# Reviewing a minibinder for an Actinoplanes S-adenosyl methyltransferase

The starting design is a helical, 93-residue minibinder that lays its fourth helix across a loop-rich surface of an S-adenosyl methyltransferase from Actinoplanes. All structures and binding outcomes here are computed, not measured.

Target sequence: MTELPARENRAFLQRAVRFLAEEARVDQFLDIGAGLPTAGNTHEIAQRRVPYARVVYVDNDPKVGVHARRLLTGTATYIEEDLRNPGAILDHPLLKETLDLNRPVGLILIAVLHLLPDHARAREIVRELLAALPSGSYLAATNITLDHGVPGEPTTVPGGGRARSRAEFAEFFTGLGLIGPGIVPVSEWLPEVPAHQRPAPEQVAVYGAVGRKP

Starting binder sequence: MKKYKKYEEVLKEILKELKKEGASKELIDLAKFVLEQIKKVPGYTKKFSKEAIKEFQKRAKKAKKIDNSNETLNLILWLGVLLIPILKKAAQQ

Folding the sequences together gives this model.
């Protein structure tokens, strides 16, 4: 999909992965909820600067797996698993064969956390994933928000997901050191275009952030 | 009407892309419904706003039944994030 919110989430992914590969020197990535591989995916961005970067993509859609296996080569691989089952992801043979969990990992949770409507469970999932990663690992994540719309609206919306306030989204980053501007609309996180070329926050309706595990 | 012009512009772009990509009829119909609501909301009563929320939920459920990919679920959630606060605000007037 090339709609504005999907486009801005992908542009954030690209800027975040570029930062992680180029500035933070992260050479391993776990990208959960990746969807269909398209140009400018995590491995393409990371491998431009770090040719040996290893990437594990995780998605629960079998159709994604068929397409991904055709396109992925070398040190990028695909696992059919569900974010709701973080233990199954972390214990997966292909993950253990591809990533060295004694070295820093870029954990990518873009456009997926808002699909977890139970906030306590979502926090537990992120905590479990981060606990398996060493010091120096990073979390890059996004979540739909209502903060730039009508104040005081419910955080649960029709469609089974959860919009999160800045405060709720910040809870995923508890104990991490936030990078750059911290938690901002995705279009405003280390932007590469001037403000007048960026969509208004209420048009995007998505927070993004990157945090480092000390 | 003018207050929501930016939302109308985004929704028209979304509709164009959904039709171009061959999205399900149910998802296209949901996006059309949201666009129609955004245009009409300035004149809504509390009852009309509540009915529109229920209709959104019904249509969202139909669209998810046809396609439950993350991409579709993300768009349905975003359409709700856009529309529901506007309808609830109109219901308070």
């Amino acid at each position: 999909m090339t709609e504005l919110p999907a486009r801005e989430n992908r542009a954030f992914l690209q800027r975040a992965v570029r930062f992680l590969a180029e500035e933070a020197r992260v050479d391993q990535f776990l990208d959960i909820g990746a969807g269909l591989p398209t140009a400018g995916n995590t491995h393409e961005i990371a491998q431009r600067r770090v040719p040996y970067a290893r990437v594990v993509y995780v998605d629960n859609d079998p159709k994604v797996g068929v397409h991904a296996r055709r396109l992925l080569t070398g040190t990028a691989t695909y696992i059919e698993e569900d974010l709701r089952n973080p233990g199954a992801i972390l214990d997966h043979p292909l993950l253990k064969e591809t990533l060295d969990l004694n070295r820093p990992v870029g954990l990518i949770l873009i456009a997926v956390l808002h699909l977890l409507p139970d906030h306590a469970r979502a926090r537990e999932i992120v905590r479990e994933l981060l606990a398996a990663l060493p010091s120096g690992s990073y979390l890059a994540a996004t979540n739909i928000t209502l903060d730039h719309g009508v104040p005081g609206e419910p955080t649960t919306v029709p469609g089974g997901g959860r919009a999160r306030s800045r405060a709720e989204f910040a809870e995923f980053f508890t104990g991490l050191g936030l990078i750059g501007p911290g938690i901002v609309p995705v279009s405003e996180w280390l932007p590469e275009v001037p403000a007048h070329q960026r969509p208004a926050p209420e048009q995007v309706a998505v927070y993004g952030a990157v945090g480092r595990k000390p | 009407m003018k207050k929501y012009k930016k939302y109308e512009e985004v929704l028209k772009e979304i509709l164009k892309e959904l039709k171009k990509e061959g999205a399900s009829k149910e998802l296209i119909d949901l996006a059309k419904f949201v666009l129609e609501q955004i245009k009409k909301v300035p004149g809504y009563t509390k009852k009309f706003s509540k009915e529109a929320i229920k209709e959104f939920q019904k249509r969202a459920k139909k669209a998810k039944k046809i396609d439950n990919s993350n991409e579709t679920l993300n768009l349905i959630l975003w359409l709700g994030v856009l529309l529901i606060p506007i309808l609830k605000k109109a219901a308070q007037q």

On binder helix 4, Asn74 hydrogen-bonds to target His114 and the Ala111 backbone, while Leu77, Val81 and Pro85 cover a patch including target Ile144, Leu146 and Val157. Helix 1 runs beside the target's N-terminus, and helix 3 rests on target Pro158 and Gly159.

## 1. L27V and L77V

Our model estimates that L27V with L77V diminishes binding. Binder Leu77 reaches target His114, Ile144, Val157 and Gly161, whereas valine keeps only Ile144, and the binder shifts. Binder Leu27 merely grazes target Met1, so an underfilled pocket at 77 is the likelier cause, though the replacements are not separated. Neither is kept.

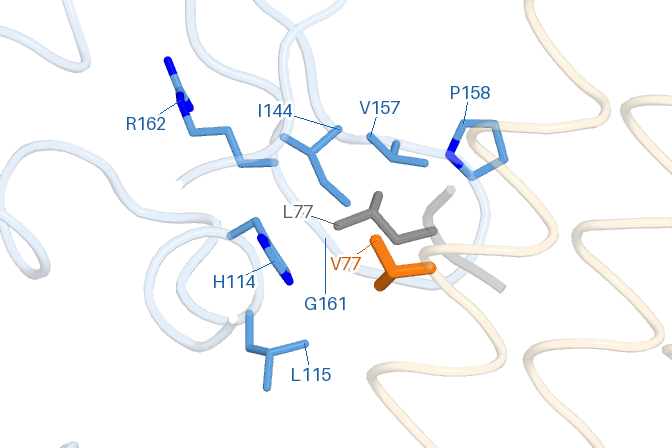
L77V near target His114, Ile144, Val157 and Gly161, with the old side chain gray, the new one orange and target residues blue. The close-ups each come from a single predicted structure, whose polar contacts are dashed; the text counts only contacts that most of the models share.

## 2. E71S

In this prediction, E71S renders the binder far less sticky toward the target. Binder Glu71 lies against target Met1, and with serine the candidate cannot be placed reliably. A short side chain with a weak helix preference may unsettle the start of helix 4. Glu71 stays.

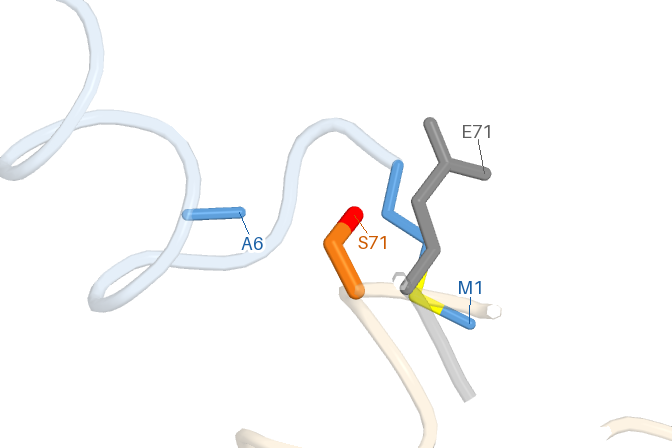
E71S overlaid on the earlier pose, beside target Met1 and Ala6.

## 3. F56Y

Following F56Y, the target is predicted to be bound about as well as by the running best. The helix 3 ring still covers target Pro158 and now reaches Gly159. Binder Asn70 gains a hydrogen bond to target Asp59, but packing against target Leu4 and Leu146 lessens, perhaps offsetting the gains. The replacement is not adopted.

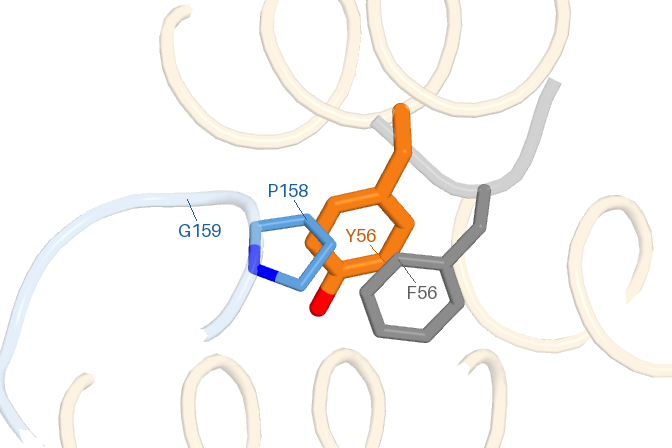
F56Y beside target Pro158 and Gly159.

## 4. L18R and V81E

The model estimates that L18R with V81E greatly diminishes binding. Binder Leu18 touches target Met1, and binder Val81 sits among target Ile144, Leu146 and Val157. The candidate has no dependable pose and is dropped. Burying a carboxylate in that nonpolar patch is plausibly costly, although the arginine may contribute.

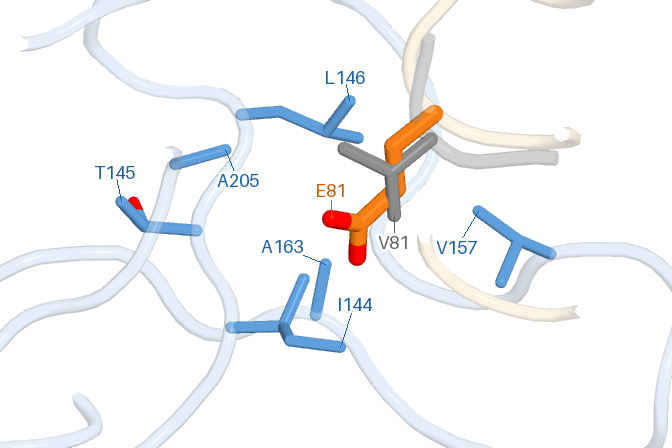
V81E overlaid on the earlier pose, among target Ile144, Leu146 and Val157.

## 5. T45D and F56Y

As modelled, T45D with F56Y leaves the binder about as sticky as before. Binder loop position 45 makes no lasting target contact with either side chain, and tyrosine at 56 preserves the packing on target Pro158. That fits the neutral result, despite some contact changes elsewhere. The starting design remains the running best.

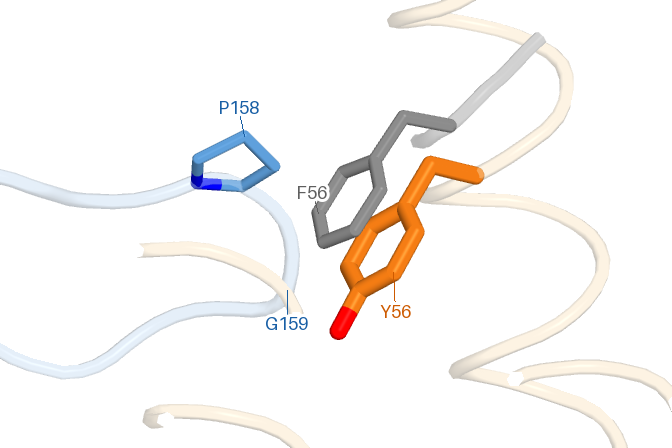
F56Y in this paired candidate, with target Pro158 and Gly159.

## 6. E13Q and L75R

Following E13Q and L75R, predicted binding is far worse than for the running best. Glutamine removes the charge that pairs binder Glu13 with target Arg7, while arginine puts a charge where binder Leu75 meets target Met1. Either could explain why no convincing complex emerges, and both are discarded.

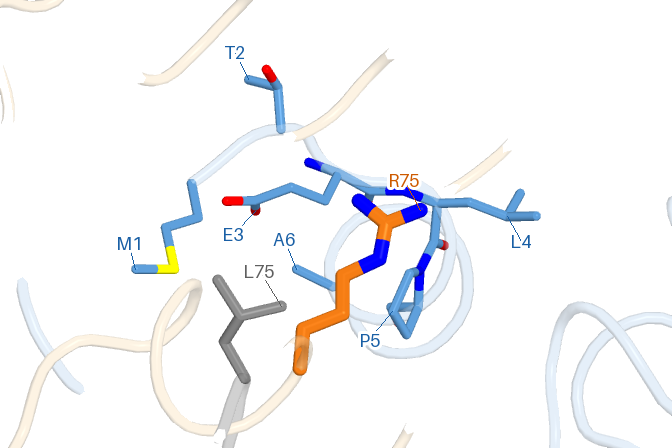
L75R overlaid on the earlier pose, along target Met1 through Ala6.

## 7. L18M

Our model estimates that L18M leaves binding essentially unchanged. Methionine gives up binder Leu18's contact with target Met1, and the pose moves, bringing binder Trp78 onto target Ile144 and binder Lys88 onto target Val150. That particular Met1 contact appears dispensable, but with no gain, Leu18 stays.

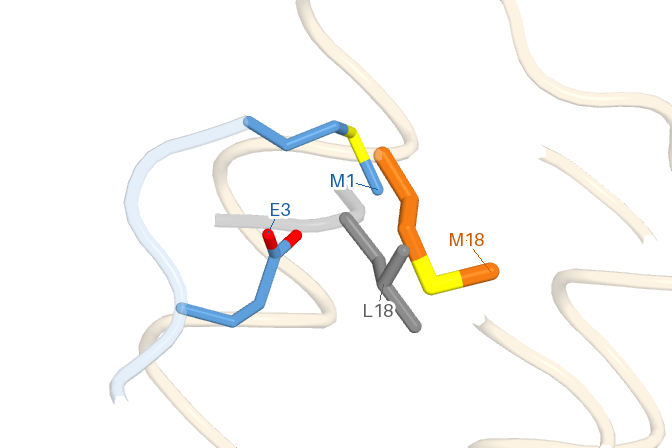
L18M near target Met1 and Glu3.

## 8. S69H and L75Y

In the computation, S69H with L75Y makes the binder much less sticky. Binder Ser69 is a loop residue with no persistent target partner, whereas binder Leu75 leans on target Met1. The candidate's placement is uncertain, and it is dropped. Tyrosine may crowd the target's N-terminus, though the histidine cannot be excluded as a cause.

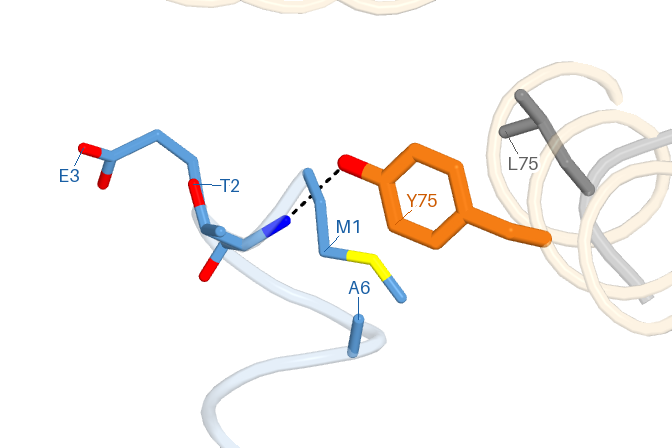
L75Y beside target Met1, Thr2, Glu3 and Ala6.

## 9. L18F and E71R

After L18F and E71R, the target is expected to be held about as well as by the running best. Both positions let go of target Met1, and the shifted binder sets Ser69 against target Asp61 and Leu73 against target Leu115. Arginine is tolerated here, unlike serine, suggesting that length or helix preference matters more than charge at 71. Neither replacement is retained.

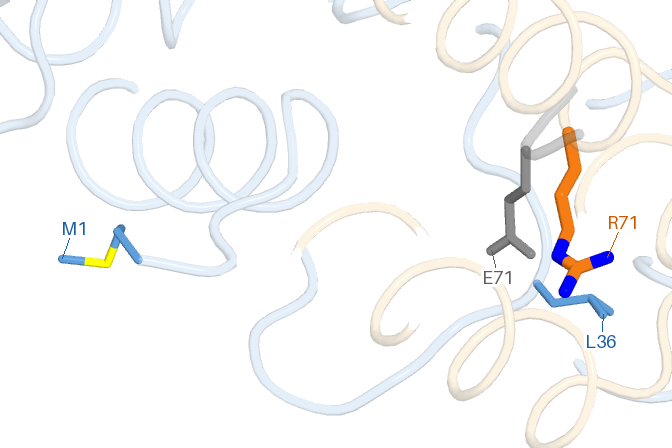
E71R with target Met1 and Leu36.

## 10. L73F

The model estimates that L73F makes little difference to binding. Binder Leu73 only brushes target Leu115, while phenylalanine lies against both Leu115 and Gly160. Losses elsewhere, including binder Pro85's contact with target Leu146, may cancel the added packing. Leu73 stays.

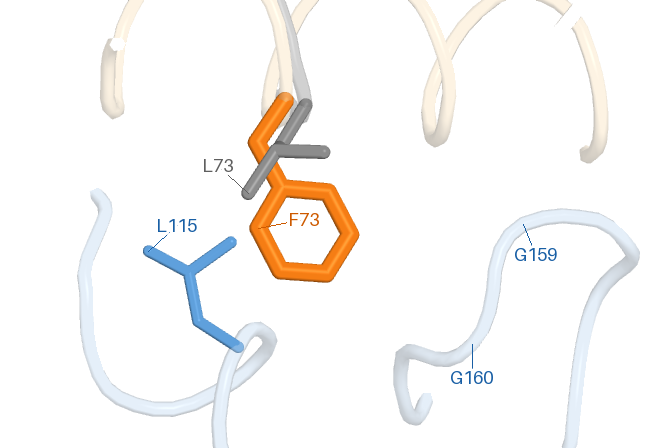
L73F near target Leu115, Gly159 and Gly160.

## 11. N74S and K88W

In this prediction, N74S with K88W renders the binder stickier. Binder Ser74 keeps asparagine's hydrogen bonds to target His114 and the Ala111 backbone, and also nestles against His114. Farther along helix 4, Trp88 covers target Glu153 and Pro154, which lysine scarcely reaches. A closer polar fit, the broad ring or both may help. This candidate becomes the running best.

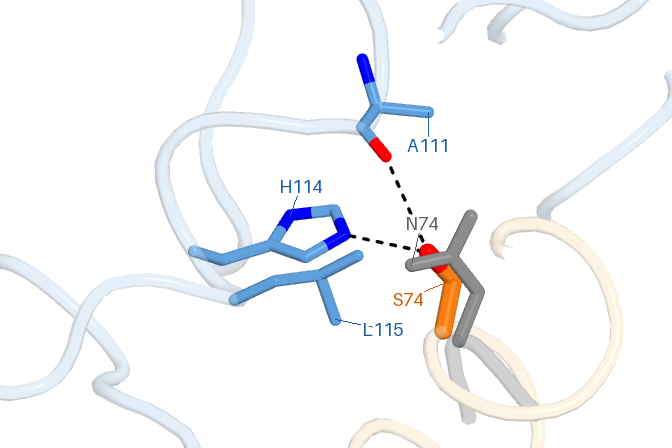
N74S beside target Ala111, His114 and Leu115.

## 12. E17D and P85L

Following E17D and P85L, the target is predicted to be bound better than by the running best. Binder Glu17 by now rests on target Met1, and aspartate meets target Glu3 instead. Leucine at binder position 85 retains target Leu146 and Val150 and exchanges Glu153 for Gly149. Replacing proline may steady helix 4 while suiting this nonpolar loop, but the gain belongs to the pair. Both are carried forward.

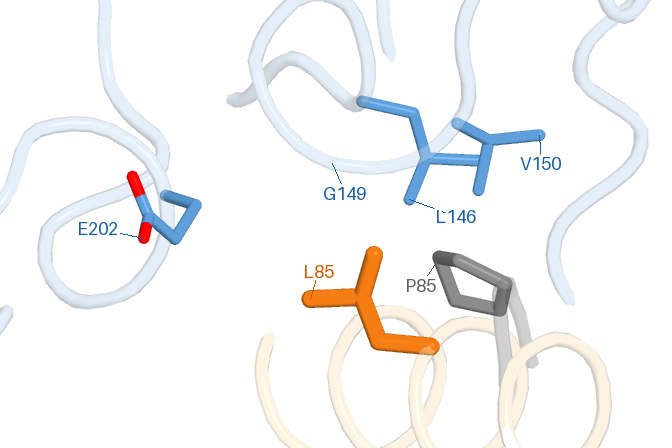
P85L near target Leu146, Gly149 and Val150, with the old binder overlaid on the new pose.

## 13. N70E

Our model estimates that N70E weakens binding. Binder position 70 still touches target Leu115, but glutamate brings a negative charge close to target Asp59. Repulsion is the likely penalty, and neutral Asn70 stays.

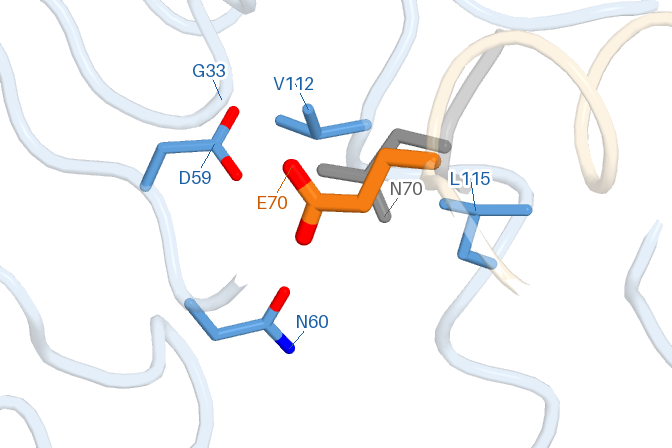
N70E near target Gly33, Asp59 and Leu115.

## 14. G80M and I84W

As modelled, G80M with I84W makes the binder far less sticky. Methionine presses on target Val157 and Pro158, which binder Gly80 only skims. Tryptophan abandons binder Ile84's contacts with target Leu146 and Pro158 for Pro154, and binder Phe56 also loses Pro158. The combined bulk may pry this target loop away. Neither replacement is kept.

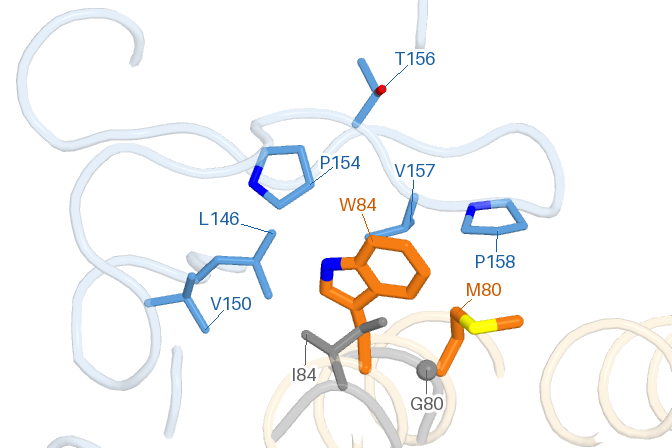
I84W and G80M with target Leu146, Pro154, Val157 and Pro158.

## 15. L85I

With L85I, the target is expected to be bound better than by the running best. Binder Ile85 keeps target Leu146 and Gly149 but loses Val150, while distant binder Lys6 gains a salt bridge to target Glu202. The local contacts do not explain the gain, though the different branching may subtly reseat the binder. The replacement is carried forward.

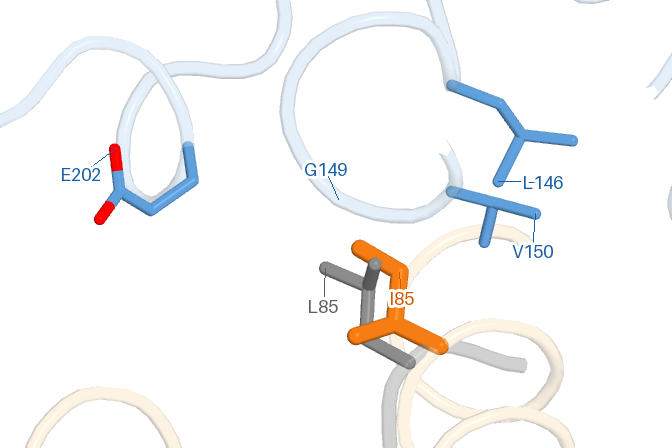
L85I with target Leu146, Gly149, Val150 and Glu202.

## 16. L27Y and F56M

The model estimates that L27Y with F56M sharply diminishes binding. Methionine removes the binder's ring from target Pro158, and tyrosine enlarges binder Leu27, a helix 2 residue that hardly meets target Met1. No trustworthy pose results. Lost ring packing or a disturbed binder fold could be responsible, and the candidate is dropped.

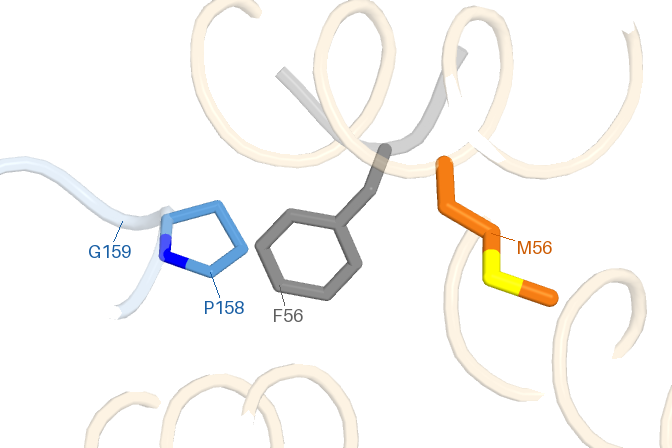
F56M overlaid on the earlier pose, beside target Pro158 and Gly159.

## The resulting design

Candidate 15 is the overall best, carrying E17D, N74S, P85I (by way of leucine) and K88W. Its predicted binding is far better than the starting design's, and its interface is modelled with confidence.

Final binder sequence: MKKYKKYEEVLKEILKDLKKEGASKELIDLAKFVLEQIKKVPGYTKKFSKEAIKEFQKRAKKAKKIDNSNETLSLILWLGVLLIIILWKAAQQ

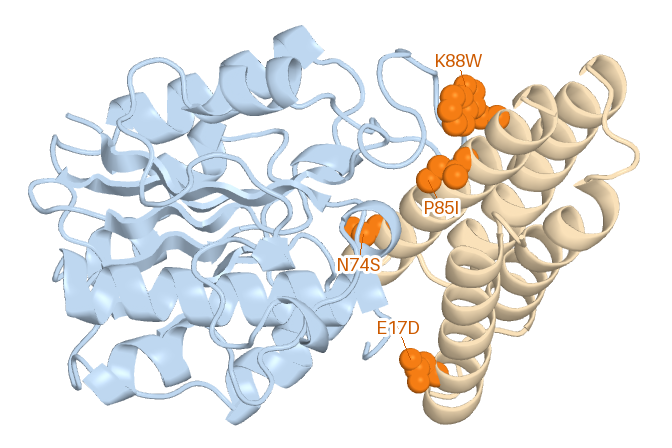
The whole final complex, with the target pale blue, the binder pale orange and side chains that differ from the start as orange spheres.

## What this target wants

The predictions favor a largely nonpolar face on binder helix 4. Leu77, Val81, Ile84 and Ile85 cover the patch around target Ile144, Leu146 and Val157, with isoleucine preferred over leucine at 85. Binder Trp78, never varied, adds packing and a hydrogen bond to the target's Val204 backbone.

Flanking that face, the favored combination is a small hydrogen-bonding residue at 74, facing target Ala111 and His114, and tryptophan at 88, which ends up on target Val150 and Pro151. Their separate contributions are unknown, as is that of binder Asp17. At binder position 56, either phenylalanine or tyrosine suits target Pro158.

The predictions disfavor an acid at binder position 70 and serine at 71. Paired replacements also argue, less directly, against shrinking 77, charging 81, putting arginine or tyrosine at 75, removing the ring at 56, or adding bulk at both 80 and 84.